The target is S-adenosylmethionine decarboxylase proenzyme from Comamonadaceae.

Target sequence: MRGLHLTADLYQCRCEGRWLTDAQQLGQFARQAAEAVGLVVEREMAHVDASGGAMAALLLAGSHVCLHTWPQERGVTVDVCLAHAQDDFSAKARGLMFALVQRFQPEWTEQRSLDRGDGE

Starting minibinder sequence: SRKMEDLKRISMYEFLIFIIETYIEELKEKLKELEDSGDESDENKEEIEETKRYLKFAKEMLEHFKEWLEEFRRENQ

Folding the sequences together gives this model.
Amino acid sequence: MRGLHLTADLYQCRCEGRWLTDAQQLGQFARQAAEAVGLVVEREMAHVDASGGAMAALLLAGSHVCLHTWPQERGVTVDVCLAHAQDDFSAKARGLMFALVQRFQPEWTEQRSLDRGDGE
Amino acid sequence: SRKMEDLKRISMYEFLIFIIETYIEELKEKLKELEDSGDESDENKEEIEETKRYLKFAKEMLEHFKEWLEEFRRENQ
Repeated sequence: MRGLHLTADLYQCRCEGRWLTDAQQLGQFARQAAEAVGLVVEREMAHVDASGGAMAALLLAGSHVCLHTWPQERGVTVDVCLAHAQDDFSAKARGLMFALVQRFQPEWTEQRSLDRGDGE
Repeated sequence: SRKMEDLKRISMYEFLIFIIETYIEELKEKLKELEDSGDESDENKEEIEETKRYLKFAKEMLEHFKEWLEEFRRENQ
């Protein structure tokens, strides 16, 4: 996999509850944020899991964005994985991650980046 | 801790793979219906080609998620 993969684990989110439970709203927001940084979204998927967690995924060529909430813990996982082929993929990935994280107003986060330019 | 969050991510990606696999089966069924209809119109031919394009993209995304999950598990073993 060639590109940049950013992950964020969000804890004790202070956002309105609908951002943790309404998967369709979450998917629409994620698409809008992705389009705002210049990404072309091929498909948007939204689902509510058995525990009431909202899941949203954006599928792009060689790339994806994933959001998954746990409303009872007020937690969210966010993944932004952009292929090298995207113009300014690093700036777009970081800008998108910032916008997604800001929506949830987390008390604290743990963020990682993986630059997948070569193999293990 | 970090290992717990990594396991949560693995579960999320496993679920997304399941969703994509379900979508692929739906597209295969749609494609079969369109091809079996006997409709030779340009409109039906365009729908077949669009469905094939979606199917190709969905299969590529499935492989993308599977590769990601395999690499993620290896790095966190």

All structures and binding effects described here are computed, not measured.

What does p.Arg9Gln do to the starting design? In the binder's first helix, Arg9 forms salt bridges with target Asp9 and Asp79 and hydrogen bonds with the backbone of Ala8 and Val78.

Result: It is predicted to weaken binding greatly. The variant cannot be placed reliably, but losing the charge that pairs with both aspartates is a likely cause. The starting design remains the current lead, which only a better variant replaces.

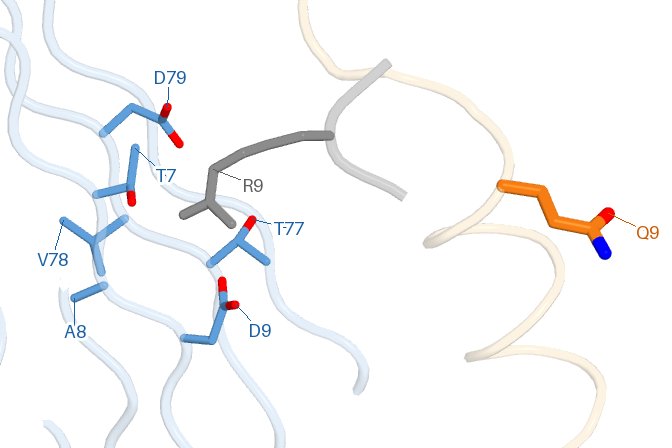
Binder p.Arg9Gln overlaid on the starting pose near target Asp9 and Asp79, with the old side chain gray, the new orange and target residues blue. Dashes in these pictures mark polar contacts in a single prediction; the text counts only contacts that most of the models share.

How does p.Arg2Pro/p.Glu5Asp fare? Early in the first helix, binder Arg2 pairs with target Glu110, while Glu5 touches target Asp9 and hydrogen-bonds to Tyr11.

Result: The pair is predicted to impair binding, and no dependable pose emerges. Proline cannot form the salt bridge and aspartate has less reach, so either could be responsible.

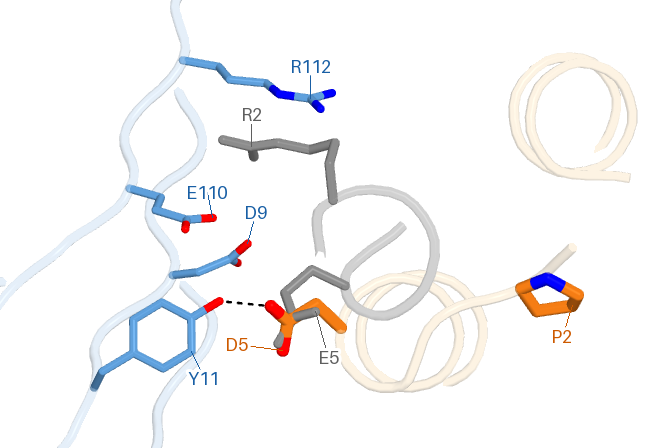
Binder p.Arg2Pro/p.Glu5Asp near target Asp9, Tyr11 and Glu110.

What about p.Glu5Tyr, which replaces that same glutamate beside target Asp9 and Tyr11?

Result: This is predicted to strengthen binding and becomes the current lead. The tyrosine lies against target Asp9, Tyr11, Trp70, Gly75 and Thr77 and hydrogen-bonds to the Leu10 backbone. Removing a negative charge beside Asp9 may explain the gain.

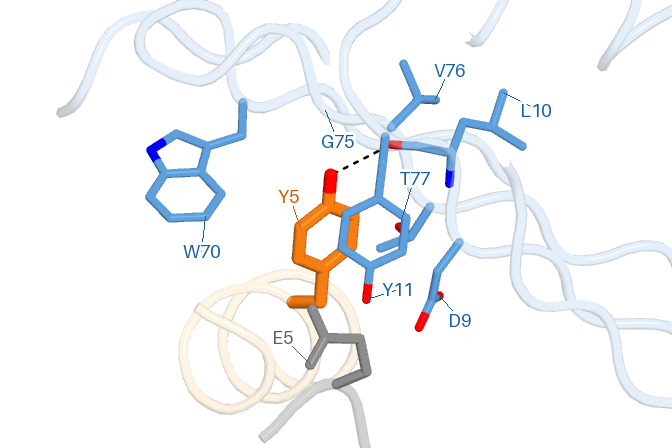
Binder p.Glu5Tyr near target Asp9, Leu10, Tyr11 and Trp70.

What follows from p.Tyr5Arg/p.Lys8Tyr? Binder Tyr5 holds the contacts just described, and Lys8, one turn along, meets target Asp49, Ser51, His68 and Trp70.

Result: Predicted binding is about the same. Binder Arg5 forms salt bridges with target Asp9 and Glu110, while Tyr8 keeps target His68 and Trp70 but loses Asp49 and Ser51. Gains and losses may cancel.

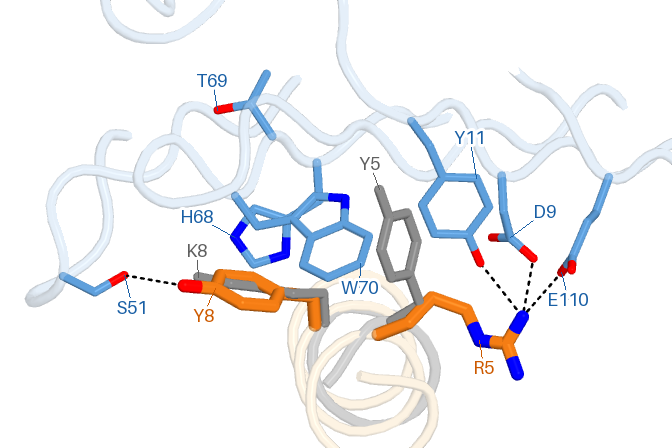
Binder p.Tyr5Arg/p.Lys8Tyr near target Asp9, His68, Trp70 and Glu110.

In the binder's second helix, Phe65 rests against target His64. What is the effect of p.Phe65Arg?

Result: It is predicted to improve binding greatly and is carried forward. Arginine keeps that contact and adds hydrogen bonds to target His64 and the Gly62 backbone, suggesting that this site suits a hydrogen-bond donor better than a nonpolar ring.

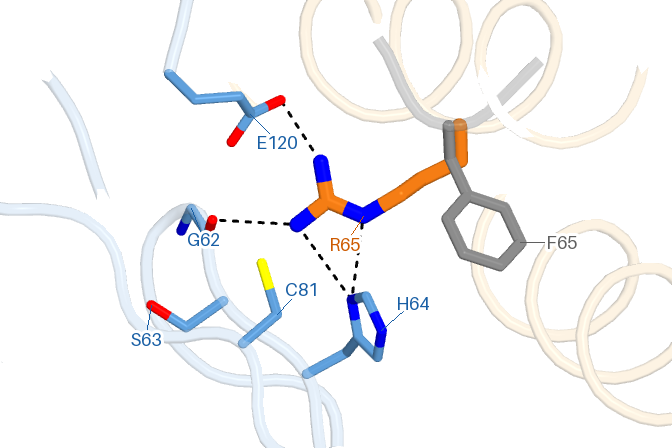
Binder p.Phe65Arg near target Gly62, Ser63 and His64.

How does p.Thr22Ile/p.Tyr23Arg compare? In the first helix, binder Thr22 has no consistent partner, and Tyr23 leans on target Leu59.

Result: The variant is predicted to be damaging. Binder Ile22 reaches target Met45, and Arg23 still touches target Leu59. Arginine may cover that leucine less well than a ring does, but neither substitution is tested alone.

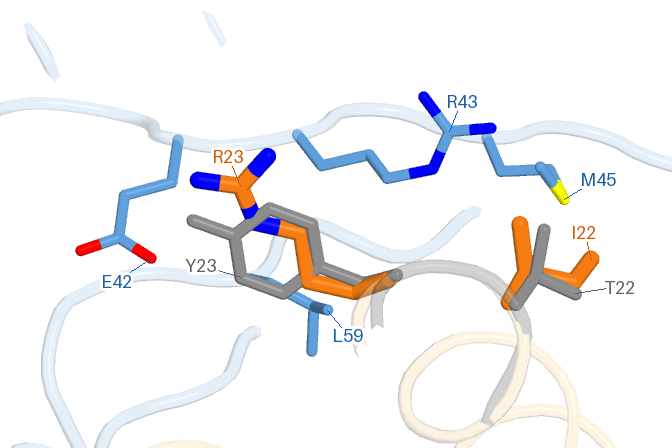
Binder p.Thr22Ile/p.Tyr23Arg near target Arg43, Met45 and Leu59.

Binder Met12, in the first helix, lies over the target strand carrying Cys66 and His68. What does p.Met12Val do?

Result: It is predicted to be tolerated, without advantage. Valine keeps both contacts and adds target Met55, so a shorter hydrophobic side chain seems sufficient.

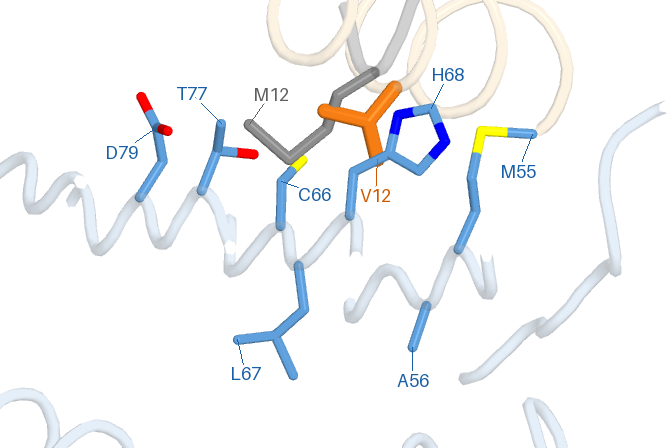
Binder p.Met12Val near target Met55, Cys66 and His68.

What happens with p.Tyr5Met/p.Thr22Asp? Binder Tyr5 covers the patch around target Tyr11 and Trp70, while Thr22 makes no lasting contact.

Result: Predicted binding hardly changes. Methionine loses target Leu10 and Trp70 but stays on the patch, and the aspartate pairs with target Arg43. The two effects may be small or offsetting.

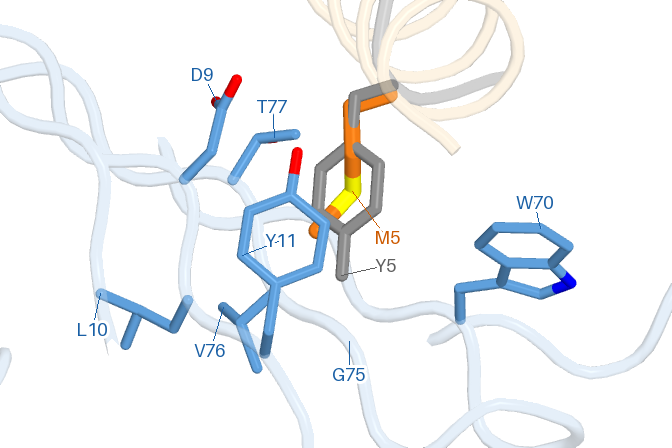
Binder p.Tyr5Met near target Asp9, Tyr11 and Val76.

How does p.Arg9Lys fare, given that binder Arg9 engages target Asp9, Asp79 and the backbone of Ala8 and Val78?

Result: It is predicted to impair binding severely. Lysine keeps the salt bridge to target Asp9, loses Asp79 and both backbone hydrogen bonds, and sits near the positive Arg112. The site apparently needs arginine's branched group of donors as well as its charge.

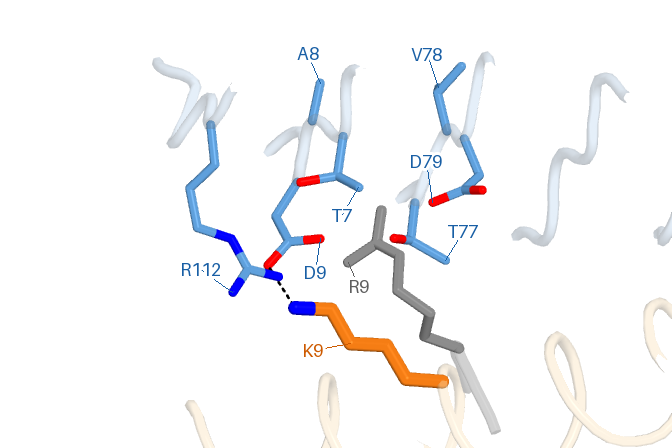
Binder p.Arg9Lys near target Asp9, Asp79 and Arg112.

What comes of p.Ser11Glu/p.Ile19Ala? In the first helix, binder Ser11 grazes target Met55 and His68, and Ile19 contacts target Arg43 and Met45.

Result: The pair is predicted to be advantageous, and both join the current lead. The glutamate rests on target His68, though near the negative Asp49, and the alanine keeps Met45. A smaller residue at 19 may let the helix settle better, but the credit cannot be divided.

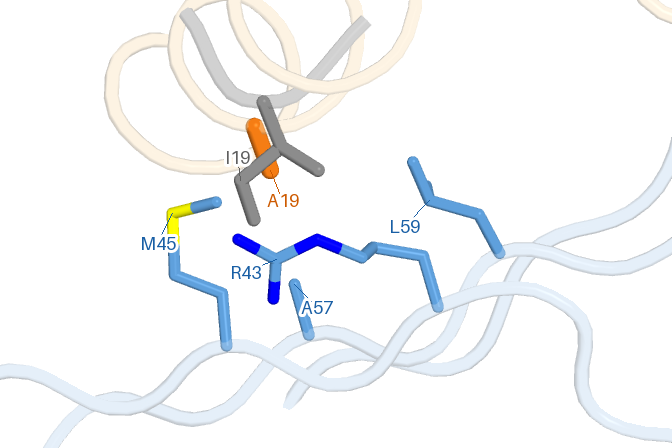
Binder p.Ile19Ala near target Arg43, Met45 and Leu59.

The binder's Tyr5 hydrogen-bonds to the backbone of target Leu10. What does p.Tyr5Phe change?

Result: The substitution is predicted to be neutral. Phenylalanine keeps the same packing without the hydrogen bond, so the hydroxyl appears dispensable.

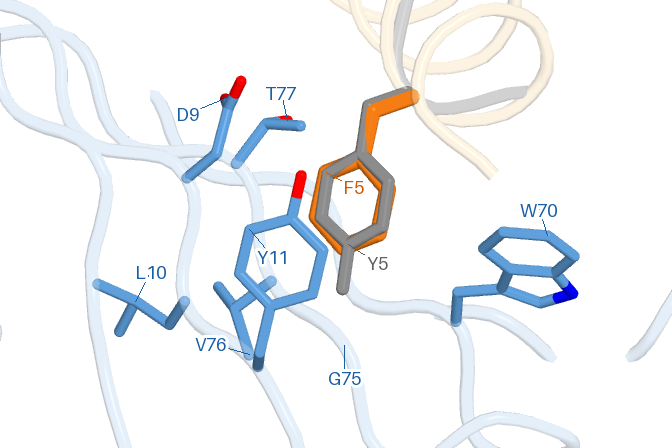
Binder p.Tyr5Phe near target Leu10, Tyr11 and Trp70.

What about p.Tyr13His? Binder Tyr13, in the first helix, touches and hydrogen-bonds to target Asp79.

Result: This is predicted to be highly damaging. Histidine still touches Asp79 but loses the hydrogen bond, and binder Met12 loses target Leu67, Thr77 and Asp79. A smaller, more polar ring may fit this spot poorly.

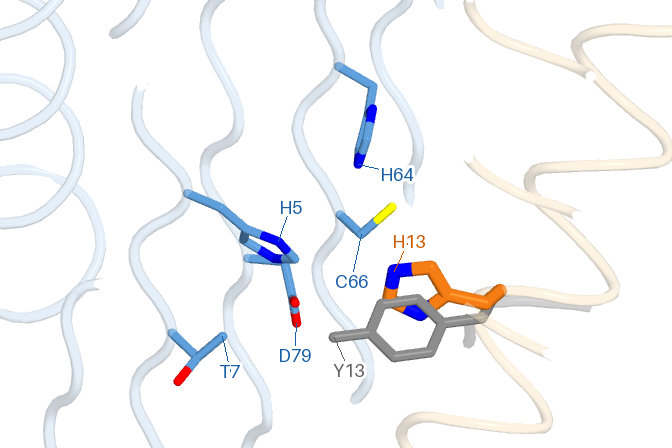
Binder p.Tyr13His near target His64, Cys66 and Asp79.

Binder Ala19 now touches only target Met45. How does p.Ala19Tyr compare?

Result: It is predicted to weaken binding sharply, although tyrosine reaches target Leu59 and hydrogen-bonds to Arg43 and the Glu44 backbone. Binder Met12 again loses contacts, so the bulk may disturb how the helix sits.

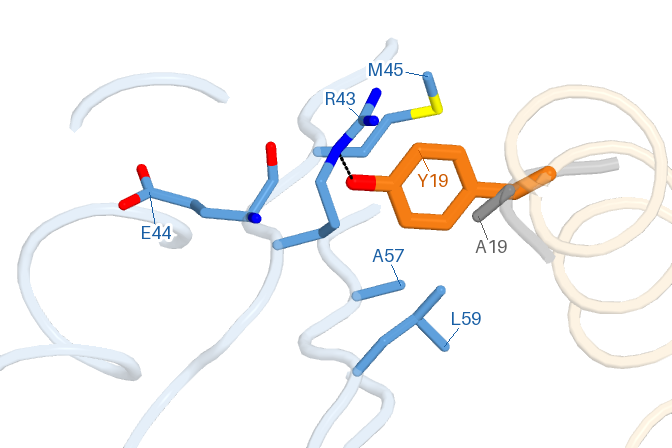
Binder p.Ala19Tyr near target Arg43, Glu44, Met45 and Leu59.

What is the effect of p.Phe15Tyr? From the first helix, binder Phe15 spans two target strands, covering Met45 to His47 and Met55 to Ala57.

Result: Predicted binding stays level. Tyrosine keeps this packing and adds a hydrogen bond to the target Ala46 backbone, which may only repay the cost of taking its hydroxyl out of water.

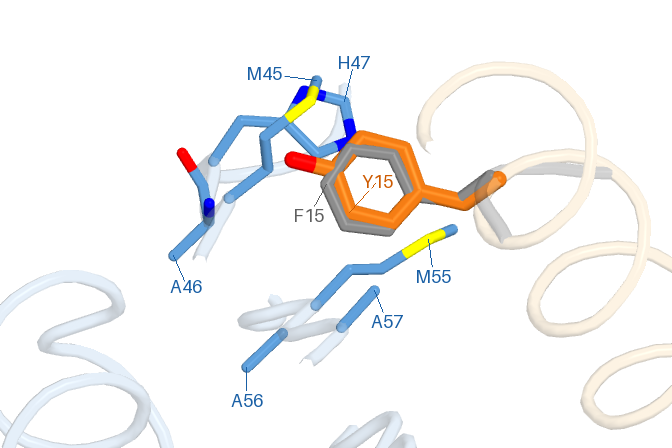
Binder p.Phe15Tyr near target Ala46, His47 and Met55.

What happens with p.Tyr5Ala, where the binder's ring lies among target Asp9, Leu10, Tyr11, Trp70, Gly75 and Thr77?

Result: It is predicted to be tolerated, with little change. Alanine retains only target Asp9, Tyr11 and Trp70. This supports the idea that the earlier gain here comes mainly from removing glutamate.

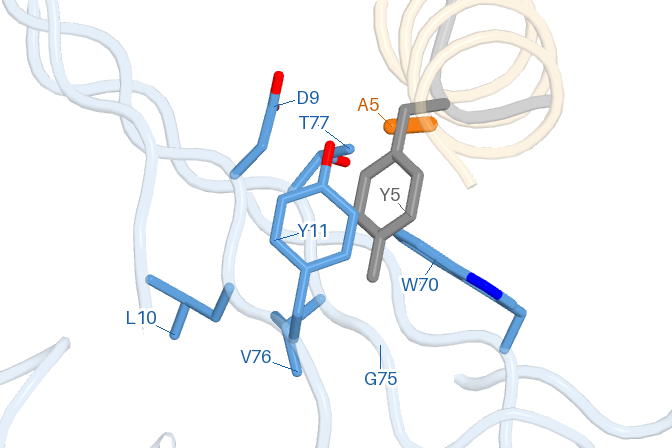
Binder p.Tyr5Ala near target Asp9, Tyr11 and Trp70.

How does p.Met4Val/p.Met61Leu fare? Binder Met4, in the first helix, touches target Trp70, and Met61, in the second, meets target Leu59, Gly62 and Ser63.

Result: Together they are predicted to impair binding. Valine has no stable contact, and leucine keeps only target Gly62. These branched residues probably lack methionine's reach, though either could account for the loss.

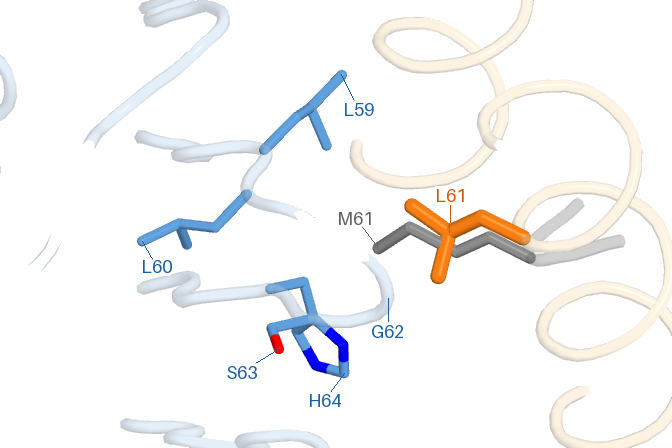
Binder p.Met61Leu near target Leu59, Gly62 and Ser63.

What does p.Tyr13Phe do where binder Tyr13 hydrogen-bonds to target Asp79?

Result: Binding is predicted to be essentially unchanged. Phenylalanine leaves Asp79 and rests on target His64. The histidine penalty therefore seems to reflect ring size or polarity more than the missing hydrogen bond.

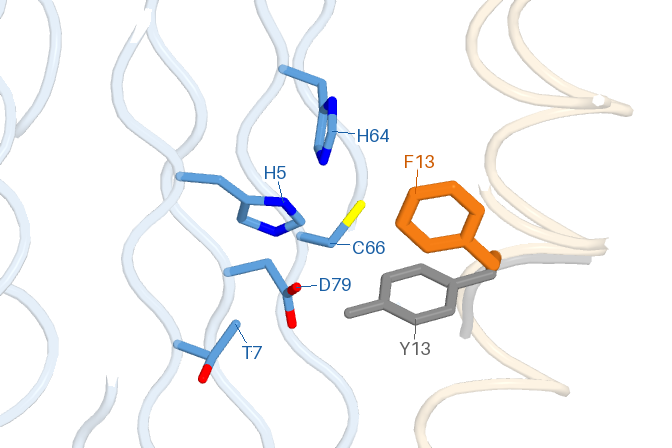
Binder p.Tyr13Phe near target His64 and Asp79.

Binder Leu16, in the first helix, contacts target His64. What follows from p.Leu16Lys?

Result: It is predicted to be neutral. Lysine also lies against His64, its hydrocarbon stem perhaps standing in for leucine.

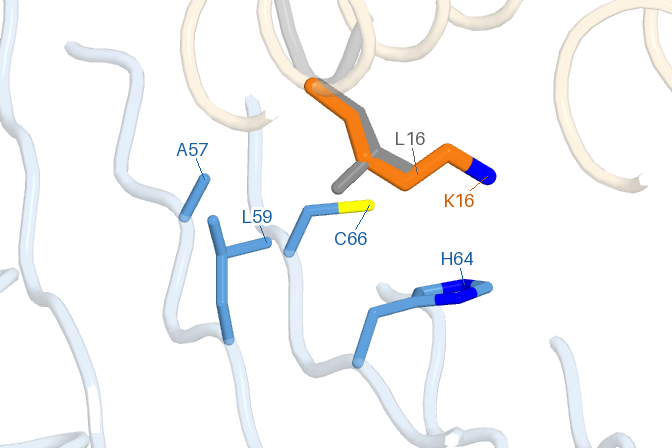
Binder p.Leu16Lys near target Leu59, His64 and Cys66.

The best design overall carries p.Glu5Tyr/p.Ser11Glu/p.Ile19Ala/p.Phe65Arg. It is predicted to bind far better than the start, and its interface is modelled with confidence.

Final sequence: SRKMYDLKRIEMYEFLIFAIETYIEELKEKLKELEDSGDESDENKEEIEETKRYLKFAKEMLEHRKEWLEEFRRENQ

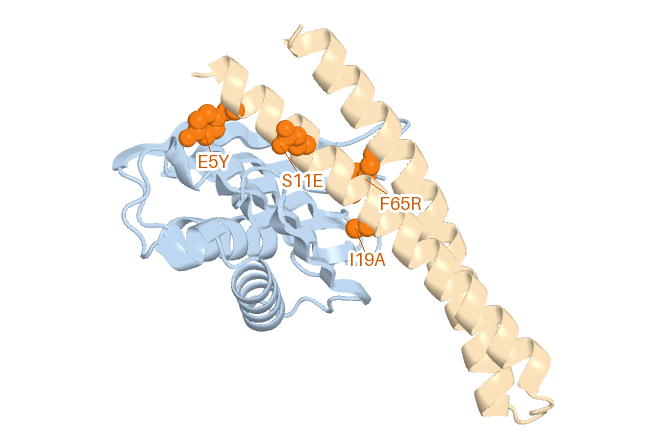
The final complex, with the target pale blue, the binder pale orange and side chains that differ from the start as orange spheres.

The predictions favor a binder that lays a helix across the target's strands and supplies two arginines: Arg9 for target Asp9, Asp79 and the nearby backbone, and Arg65, from the second helix, for target Gly62 and His64. They favor tyrosine or phenylalanine at binder position 13, and accept either ring at 15, methionine or valine at 12, and leucine or lysine at 16. Position 5 accepts varied nonacidic residues. Paired substitutions give less certain support to Glu11 with a small residue at 19, and to keeping binder Arg2, Met4, Tyr23 and Met61.

The predictions argue against glutamine or lysine at binder position 9, histidine at 13, a bulky ring at 19 and an acid at 5. Extra contacts alone do not reliably improve predicted binding.